Side-chain substitutions in a nanobody against a Helicobacter GP-PDE domain-containing protein

The target was a GP-PDE domain-containing protein from Helicobacter.

Target sequence: MLILGHPLIPSPRFIFIKNTDDIHSSTNNDIVYFEAHPKNLELAKYCFENSVNFSVVFLLHKTETDIFFLFNAFKPHYYIFKDIKQAITAQSHATNYLLDSKILFSMDLNDTELWEICAKNQIDGVISKDLILLK

Starting nanobody, numbered sequentially rather than by an antibody scheme: QVQLVESGGGLVQAGGSLRLSCAASGFVSLIDVMAWYRQAPGKEREWVAAIKLGDGRTKYADSVKGRFTISRDNAKNTVYLQMNSLKPEDTAVYYCYVPLERPYWGQGTQVTVSA

Backbone model:
């Protein structure tokens, strides 16, 4: 299981962006990120076409099934979920459809109960909630 | 838009074989994965197998592993499901599925396996 944002484990830098102009502050070792929302489809397309590593974040209390499929064509590096049930559902889809994108669950890395749930459901990885500042 | 057309279903005795085909047409250039689902009477659709068109990687449900083989012909935008050692519990409508900007489904082909 991949672990991002642990203080003892090197991880890429995650950079929040709102538009293509924000990409100027990123490097090849950085991952830009933004909300998984239809308004950001052109941004995802731009990242894909220009080989910019990007991730999309599914915020709490959002219906995401349709939005998940919208981003598949642009091959985000990570799909990041803040809801554990959504992460489990997305992992099942990613596994069954052989997606190259990895599923991450954003959590407090000290939460041992959530660790067990993620491991049991074979989630690709976890990311510290402190790295992903979108609410 | 994408259209999916299944064929090859039928009636077969237990232990027999069938080969299903799914031809994709329309805007096929972005299709990355094709999959098979099935739905038995009174049950929910269940995933059966998938193939990645770019590199040929496959994955199978445990219930069909070792008996079913998914394959592709990229020139024809077609995938196949070779079903061997068929059991009565394989009786279902088999659907082709493509996950793109939305789910695309075929109309289905009936497979009936008699004891």
């Amino acid at each position: 299981m991949l672990i991002l944002g642990h203080p003892l484990i090197p991880s890429p830098r995650f950079i929040f962006i709102k538009n293509t102009d924000d990409i100027h502050s990123s490097t090849n070792n950085d991952i830009v990120y933004f909300e998984a929302h239809p308004k950001n489809l052109e941004l995802a397309k731009y990242c894909f076409e220009n080989s910019v590593n990007f991730s999309v974040v599914f915020l709490l209390h959002k219906t995401e099934t349709d939005i998940f499929f919208l981003f598949n064509a642009f091959k985000p590096h990570y799909y990041i979920f803040k809801d554990i049930k959504q992460a489990i559902t997305a992992q099942s889809h990613a596994t069954n459809y052989l997606l190259d994108s990895k599923i991450l669950f954003s959590m407090d890395l000290n939460d041992t109960e959530l660790w067990e749930i993620c491991a049991k459901n074979q989630i690709d990885g976890v990311i510290s909630k402190d790295l992903i500042l979108l609410k | 838009q994408v259209q999916l057309v299944e064929s090859g279903g039928g009636l077969v005795q237990a232990g027999g074989s069938l080969r299903l085909s799914c031809a994709a047409s329309g805007f096929v250039s972005l299709i990355d994965v094709m999959a098979w689902y099935r739905q038995a009477p009174g049950k929910e659709r269940e995933w059966v197998a998938a193939i990645k068109l770019g590199d040929g990687r496959t994955k199978y449900a445990d219930s069909v592993k070792g008996r079913f083989t998914i394959s592709r012909d990229n020139a024809k935008n077609t995938v196949y499901l070779q079903m061997n050692s068929l059991k009565p519990e394989d009786t279902a409508v088999y659907y082709c599925y493509v996950p793109l900007e939305r789910p695309y489904w075929g109309q289905g082909t009936q497979v009936t396996v008699s004891a």

All structures and all effects on binding described here were computational estimates, not measurements.

Step 1. The starting binder received A50Y, K52H and E101L. In CDR2, Lys52 had formed a salt bridge with target Asp100 and a hydrogen bond to the backbone of target Leu98, while Ala50 and CDR3's Glu101 made only marginal contact. The binder ended up with far worse predicted binding and no reliable pose. Histidine, being shorter and mostly uncharged, may have failed to sustain the salt bridge.

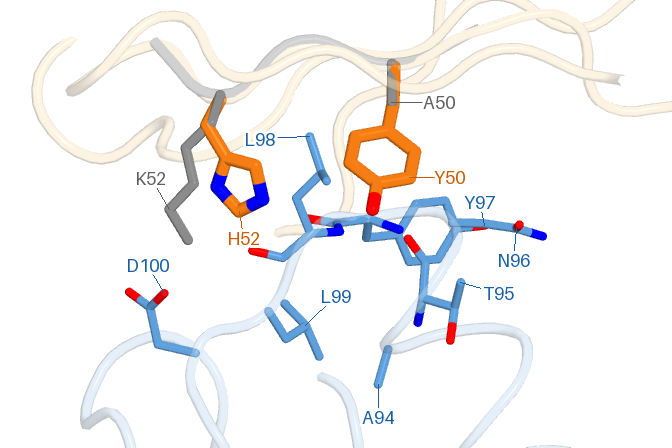
K52H and A50Y overlaid on the earlier pose near target Asn96, Leu98 and Asp100, with old side chains gray, new ones orange and target residues blue. The close-ups each come from a single predicted structure, whose polar contacts are dashed; the text goes by what most predictions agree on, which may be fewer bonds.

Step 2. V33P, P99L and L100M were made in the starting binder. Val33 in CDR1 had rested against target Tyr97; in CDR3, Pro99 had met target Phe69 and Tyr97, and Leu100 had grazed Phe69. The substitutions probably left the binder holding the target more tightly, and this became the running best. The backbones of Pro33 and Leu99 now hydrogen-bonded to target Tyr97, and the latter also to target Asn72. Binder Ala35 and Ala50 gained packing, although Tyr37 lost its contacts and Lys52 its hydrogen bond. Replacing Pro99 provided a backbone NH, which may have helped.

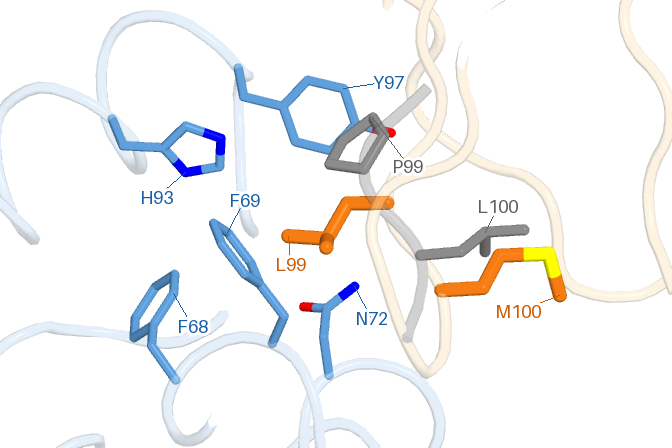
P99L and L100M beside target Phe69, Asn72 and Tyr97.

Step 3. K52L and M100V replaced a lysine paired with target Asp100 and a methionine at the fringe of the interface. The computed change in binding was a large decrease. No dependable pose emerged, plausibly because leucine cannot pair with a carboxylate.

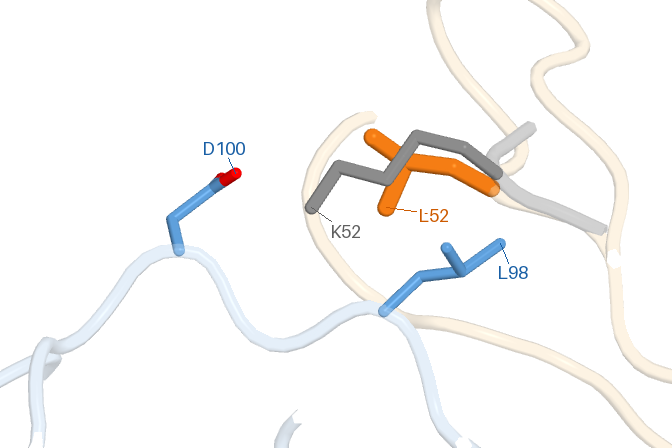
K52L overlaid on the earlier pose near target Leu98 and Asp100.

Step 4. L99P and M100L restored the original CDR3. Leu99 had lain against target Phe69, Asn72 and Tyr97, whereas Met100 touched little. The variant was dropped, being predicted to bind far worse. It had no convincing pose, suggesting that binder Pro33 alone could not account for the gain in step 2.

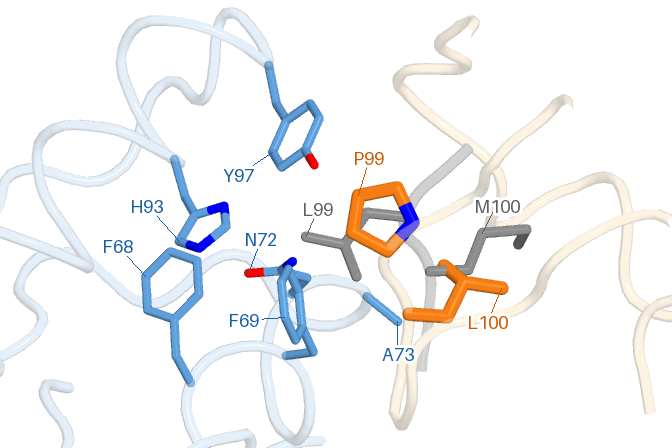
L99P and M100L near target Phe69, Asn72, Ala73 and Tyr97.

Step 5. Y97D, L99Y and P103L all altered CDR3. The binder's own Tyr97 had hydrogen-bonded to target His93 and, like Leu99, packed against target Tyr97; Pro103 had met target Phe69. With these applied, the hold on the target was expected to weaken greatly. The new contacts were uncertain, but lost aromatic packing at binder position 97 or crowding at 99 could have been responsible.

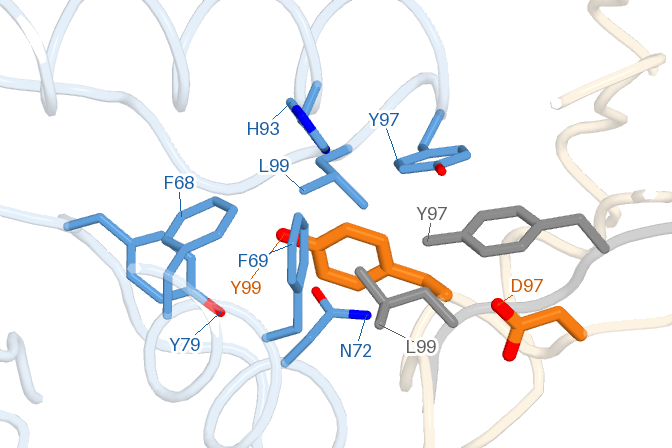
L99Y and Y97D among target Phe69, His93 and Tyr97.

Step 6. L30S, at a CDR1 leucine that had touched target Phe48, accompanied L99P and M100L, near target Phe69 and Asn72. Set against the running best, the variant was a far weaker binder in the prediction. It lacked a credible pose, and because the CDR3 pair had already done as much in step 4, little could be learned about Ser30.

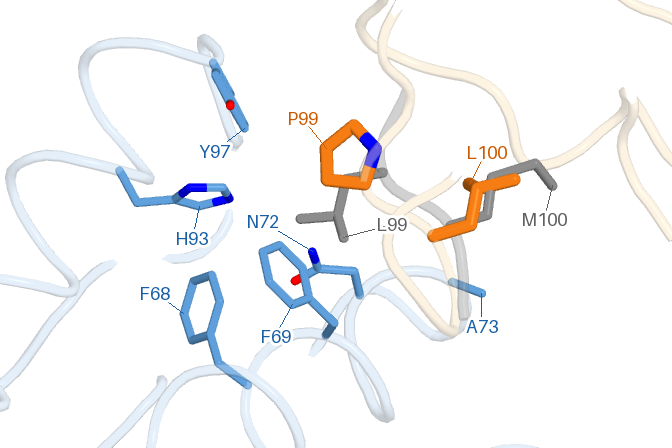
L99P and M100L facing target Phe69, Asn72 and Tyr97.

Step 7. P33I, R57Q and P103G spanned all three CDRs. Pro33 had contacted target Tyr97 and Leu98, Arg57 had formed a salt bridge with target Asp100, and Pro103 had leaned on target Phe69. Modelled binding ended up far worse. No clear pose was found; a lost charge and looser loops were both possible causes.

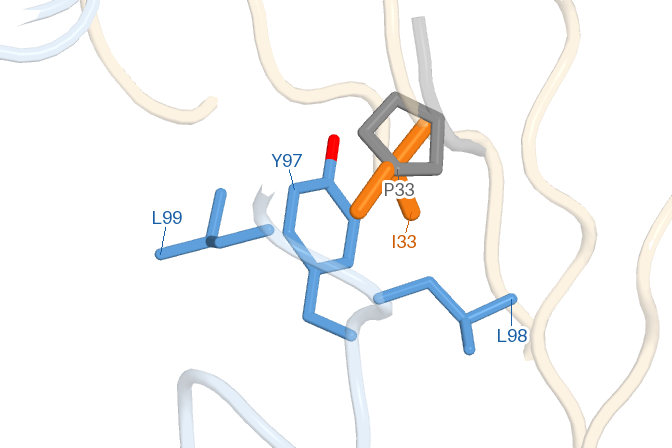
P33I overlaid on the earlier pose near target Tyr97, Leu98 and Leu99.

Step 8. A50R, Y97V and E101L were combined. Binder Ala50 and Tyr97 had both pressed on target Tyr97, while Glu101 had only brushed target Phe69, Leu70 and Ala73. The substitutions probably left the binder attached much less tightly. It could not be placed reliably, perhaps because arginine overfilled the alanine's space or valine could not replace an aromatic ring.

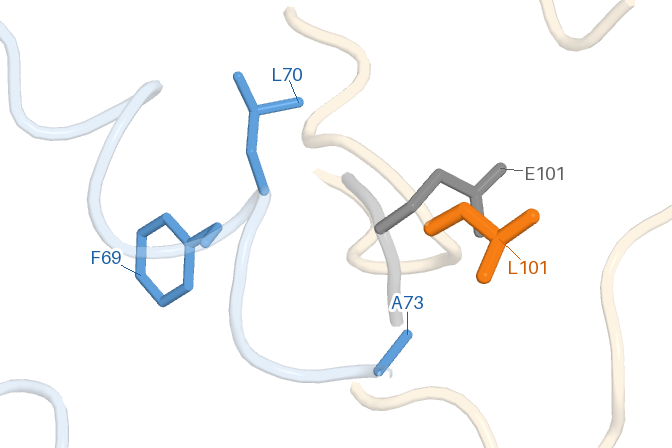
E101L beside target Phe69, Leu70 and Ala73.

Step 9. I51W and K59H changed CDR2, where Ile51 had scarcely reached target Leu98 and Lys59 had lain along target Thr95, Asn96 and Leu98. Predicted binding showed a large decrease. The pose was unresolved; histidine may have lacked lysine's reach, or tryptophan may have distorted the loop.

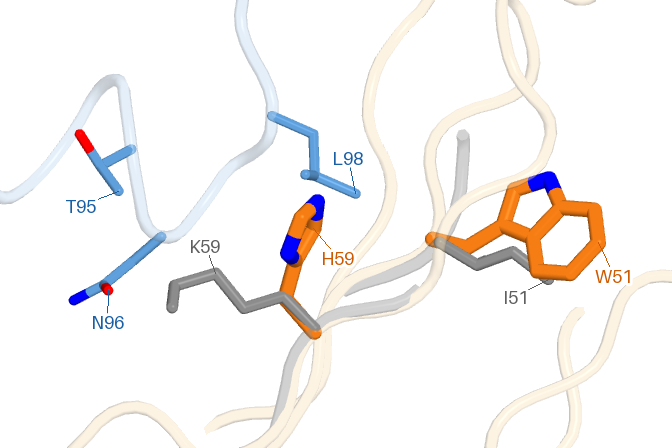
K59H and I51W overlaid on the earlier pose near target Thr95, Asn96 and Leu98.

Step 10. P33V, A50Q and P103W replaced two residues packed against target Tyr97 and Leu98 and a third against target Phe69. This variant was discarded, with far poorer computed binding. No trustworthy pose remained, possibly because binder positions 50 and 103 had little room for larger side chains.

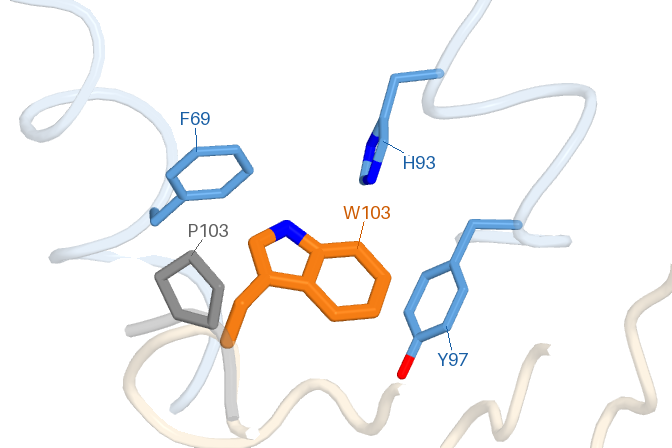
P103W overlaid on the earlier pose near target Phe69, His93 and Tyr97.

Step 11. L99E and M100V replaced the leucine lying against target Phe69, Asn72 and Tyr97 and its lightly engaged neighbour. With these applied, binding was expected to strengthen, and the variant became the running best. Glu99 hydrogen-bonded to target Asn72 and His93 and kept the backbone bond to target Tyr97, while binder Tyr97 lost its bond to His93. Glutamate seemingly suited this partly polar site, packing with its stem and bonding with its tip. Val100 remained peripheral, and its tolerance here pointed to K52L as the likelier problem in step 3.

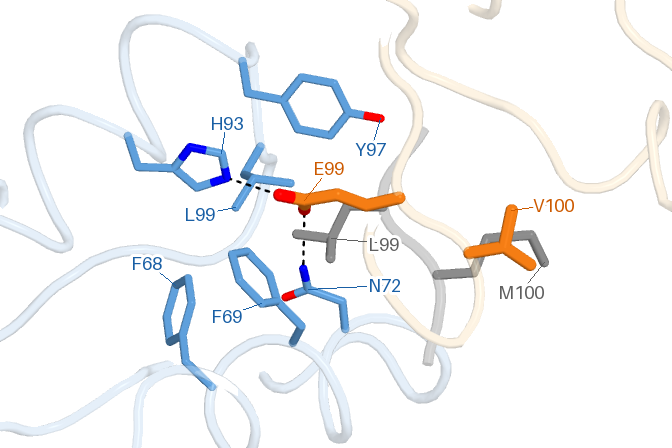
L99E and M100V beside target Phe69, Asn72, His93 and Tyr97.

Step 12. R57K, K59N and Y97R altered, respectively, a salt bridge to target Asp100, packing along target Thr95, Asn96 and Leu98, and packing on target Tyr97. Against the running best, the variant was predicted to be a much weaker binder. With three contacts disturbed and no firm pose, the cause could not be assigned.

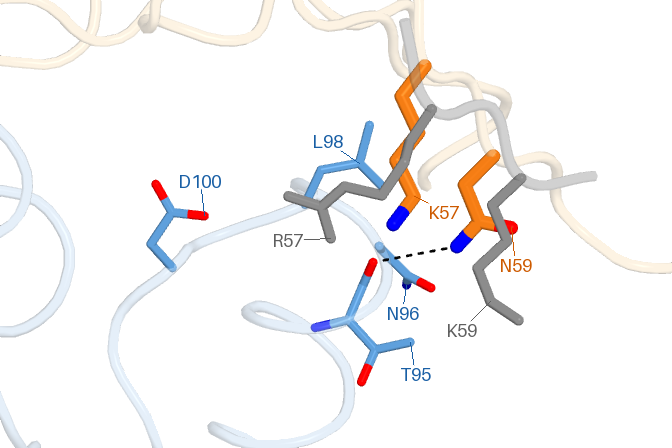
K59N and R57K near target Thr95, Asn96, Leu98 and Asp100.

Step 13. A35S and R57K changed an alanine touching target Tyr97 and the arginine paired with target Asp100. The binder ended up far worse in computed binding. It had no settled pose despite the conserved charge, suggesting that either arginine's forked tip or alanine's nonpolar surface mattered.

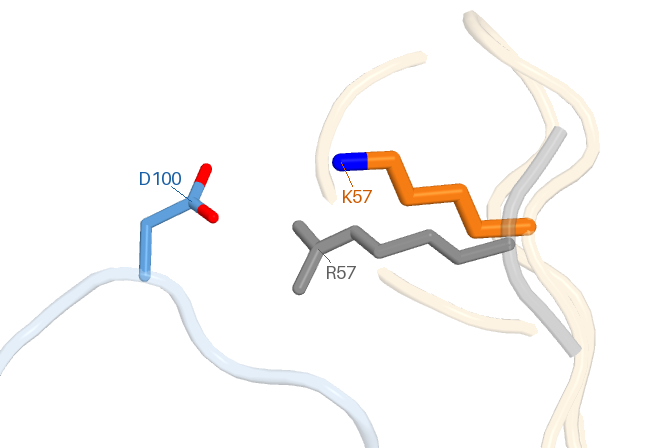
R57K overlaid on the earlier pose near target Asp100.

Step 14. I51M, K59T and E99Y were introduced. Ile51 had skimmed target Leu98, Lys59 had packed against it, and Glu99 had bonded to target Asn72 and His93. Together they probably left the target bound far less tightly. No pose was dependable; as in step 5, tyrosine may have been too bulky for binder position 99.

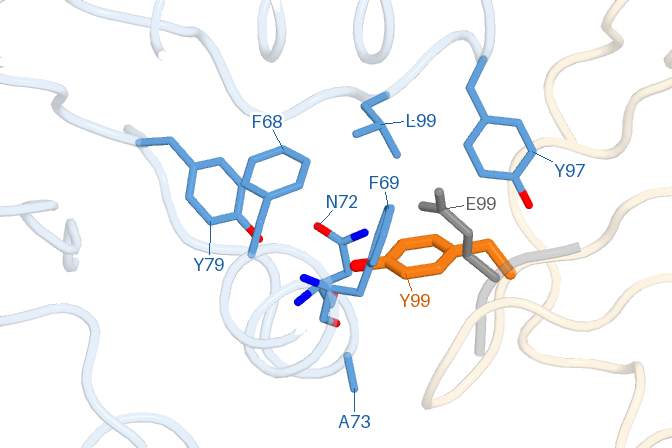
E99Y overlaid on the earlier pose near target Phe69, Asn72 and Tyr97.

Step 15. V28T, L30S and P33T modified CDR1. Val28 and Leu30 had no persistent target contact at this stage, whereas Pro33 met target Tyr97 and Leu98. The computed change in binding was an increase, and all three were carried forward. Thr33 kept the backbone hydrogen bond to target Tyr97 and added a bond to that residue's backbone. Binder Asp32 gained a salt bridge with target Lys75, Lys52 regained its bond to target Leu98, and Ala50 lost its packing on target Tyr97. The Thr33 hydroxyl was a plausible contributor, although it was never tested alone.

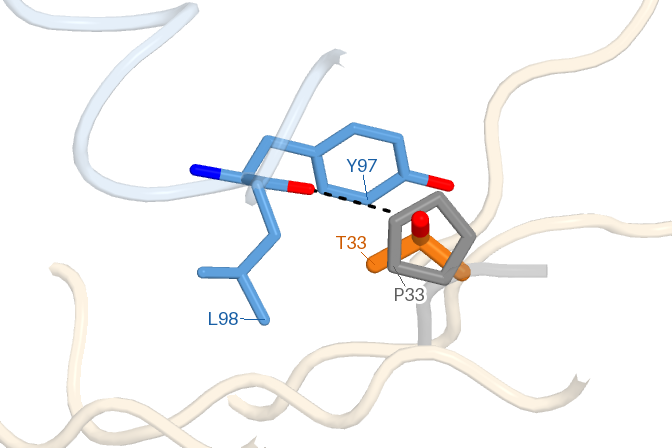
P33T beside target Tyr97 and Leu98.

Step 16. D32F, A50N and R57K replaced the partners of target Lys75, Leu98 and Asp100, respectively. The variant was set aside, its predicted binding being far worse. It gave no reliable pose, and phenylalanine's inability to form the salt bridge was one possible reason.

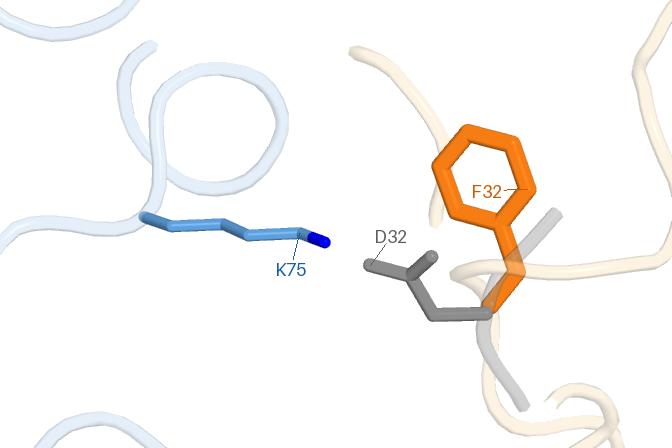
D32F overlaid on the earlier pose near target Lys75.

The best design overall came from step 15 and differed from the start by V28T, L30S, V33T, P99E and L100V. It was predicted to bind far better than the start, with moderate confidence in its interface.

Final sequence: QVQLVESGGGLVQAGGSLRLSCAASGFTSSIDTMAWYRQAPGKEREWVAAIKLGDGRTKYADSVKGRFTISRDNAKNTVYLQMNSLKPEDTAVYYCYVEVERPYWGQGTQVTVSA

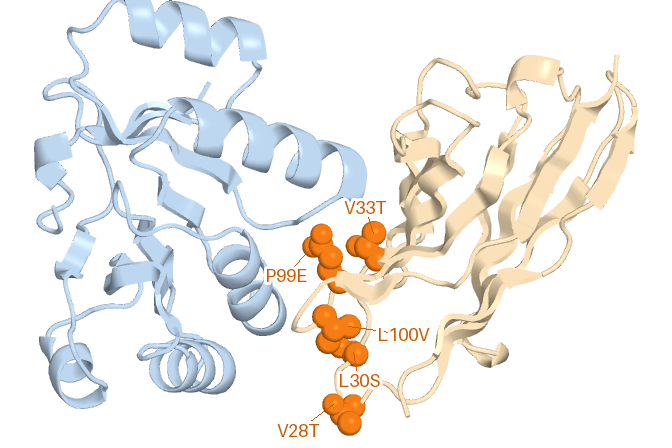
The final complex, with the target pale blue, the binder pale orange and side chains differing from the start as orange spheres.

The predictions favored a binder that surrounded target Tyr97 with both packing and hydrogen bonds. On the binder, this meant a small hydroxyl-bearing residue at 33, alanine at 35, an aromatic ring at 97 and glutamate at 99, which also reached target Asn72 and His93. Complementary charges flanked this core, with binder Lys52 and Arg57 facing target Asp100 and binder Asp32 facing target Lys75. Binder Trp47, Ala50 and Lys59 together covered target Thr95, Asn96 and Leu98, and binder Pro103 met target Phe69.

The predictions disfavored binders with proline or tyrosine at 99, larger residues at 50, or replacements of Lys52, Arg57, Lys59, Tyr97 or Pro103. Because every step combined substitutions, these preferences for individual positions remained inferences.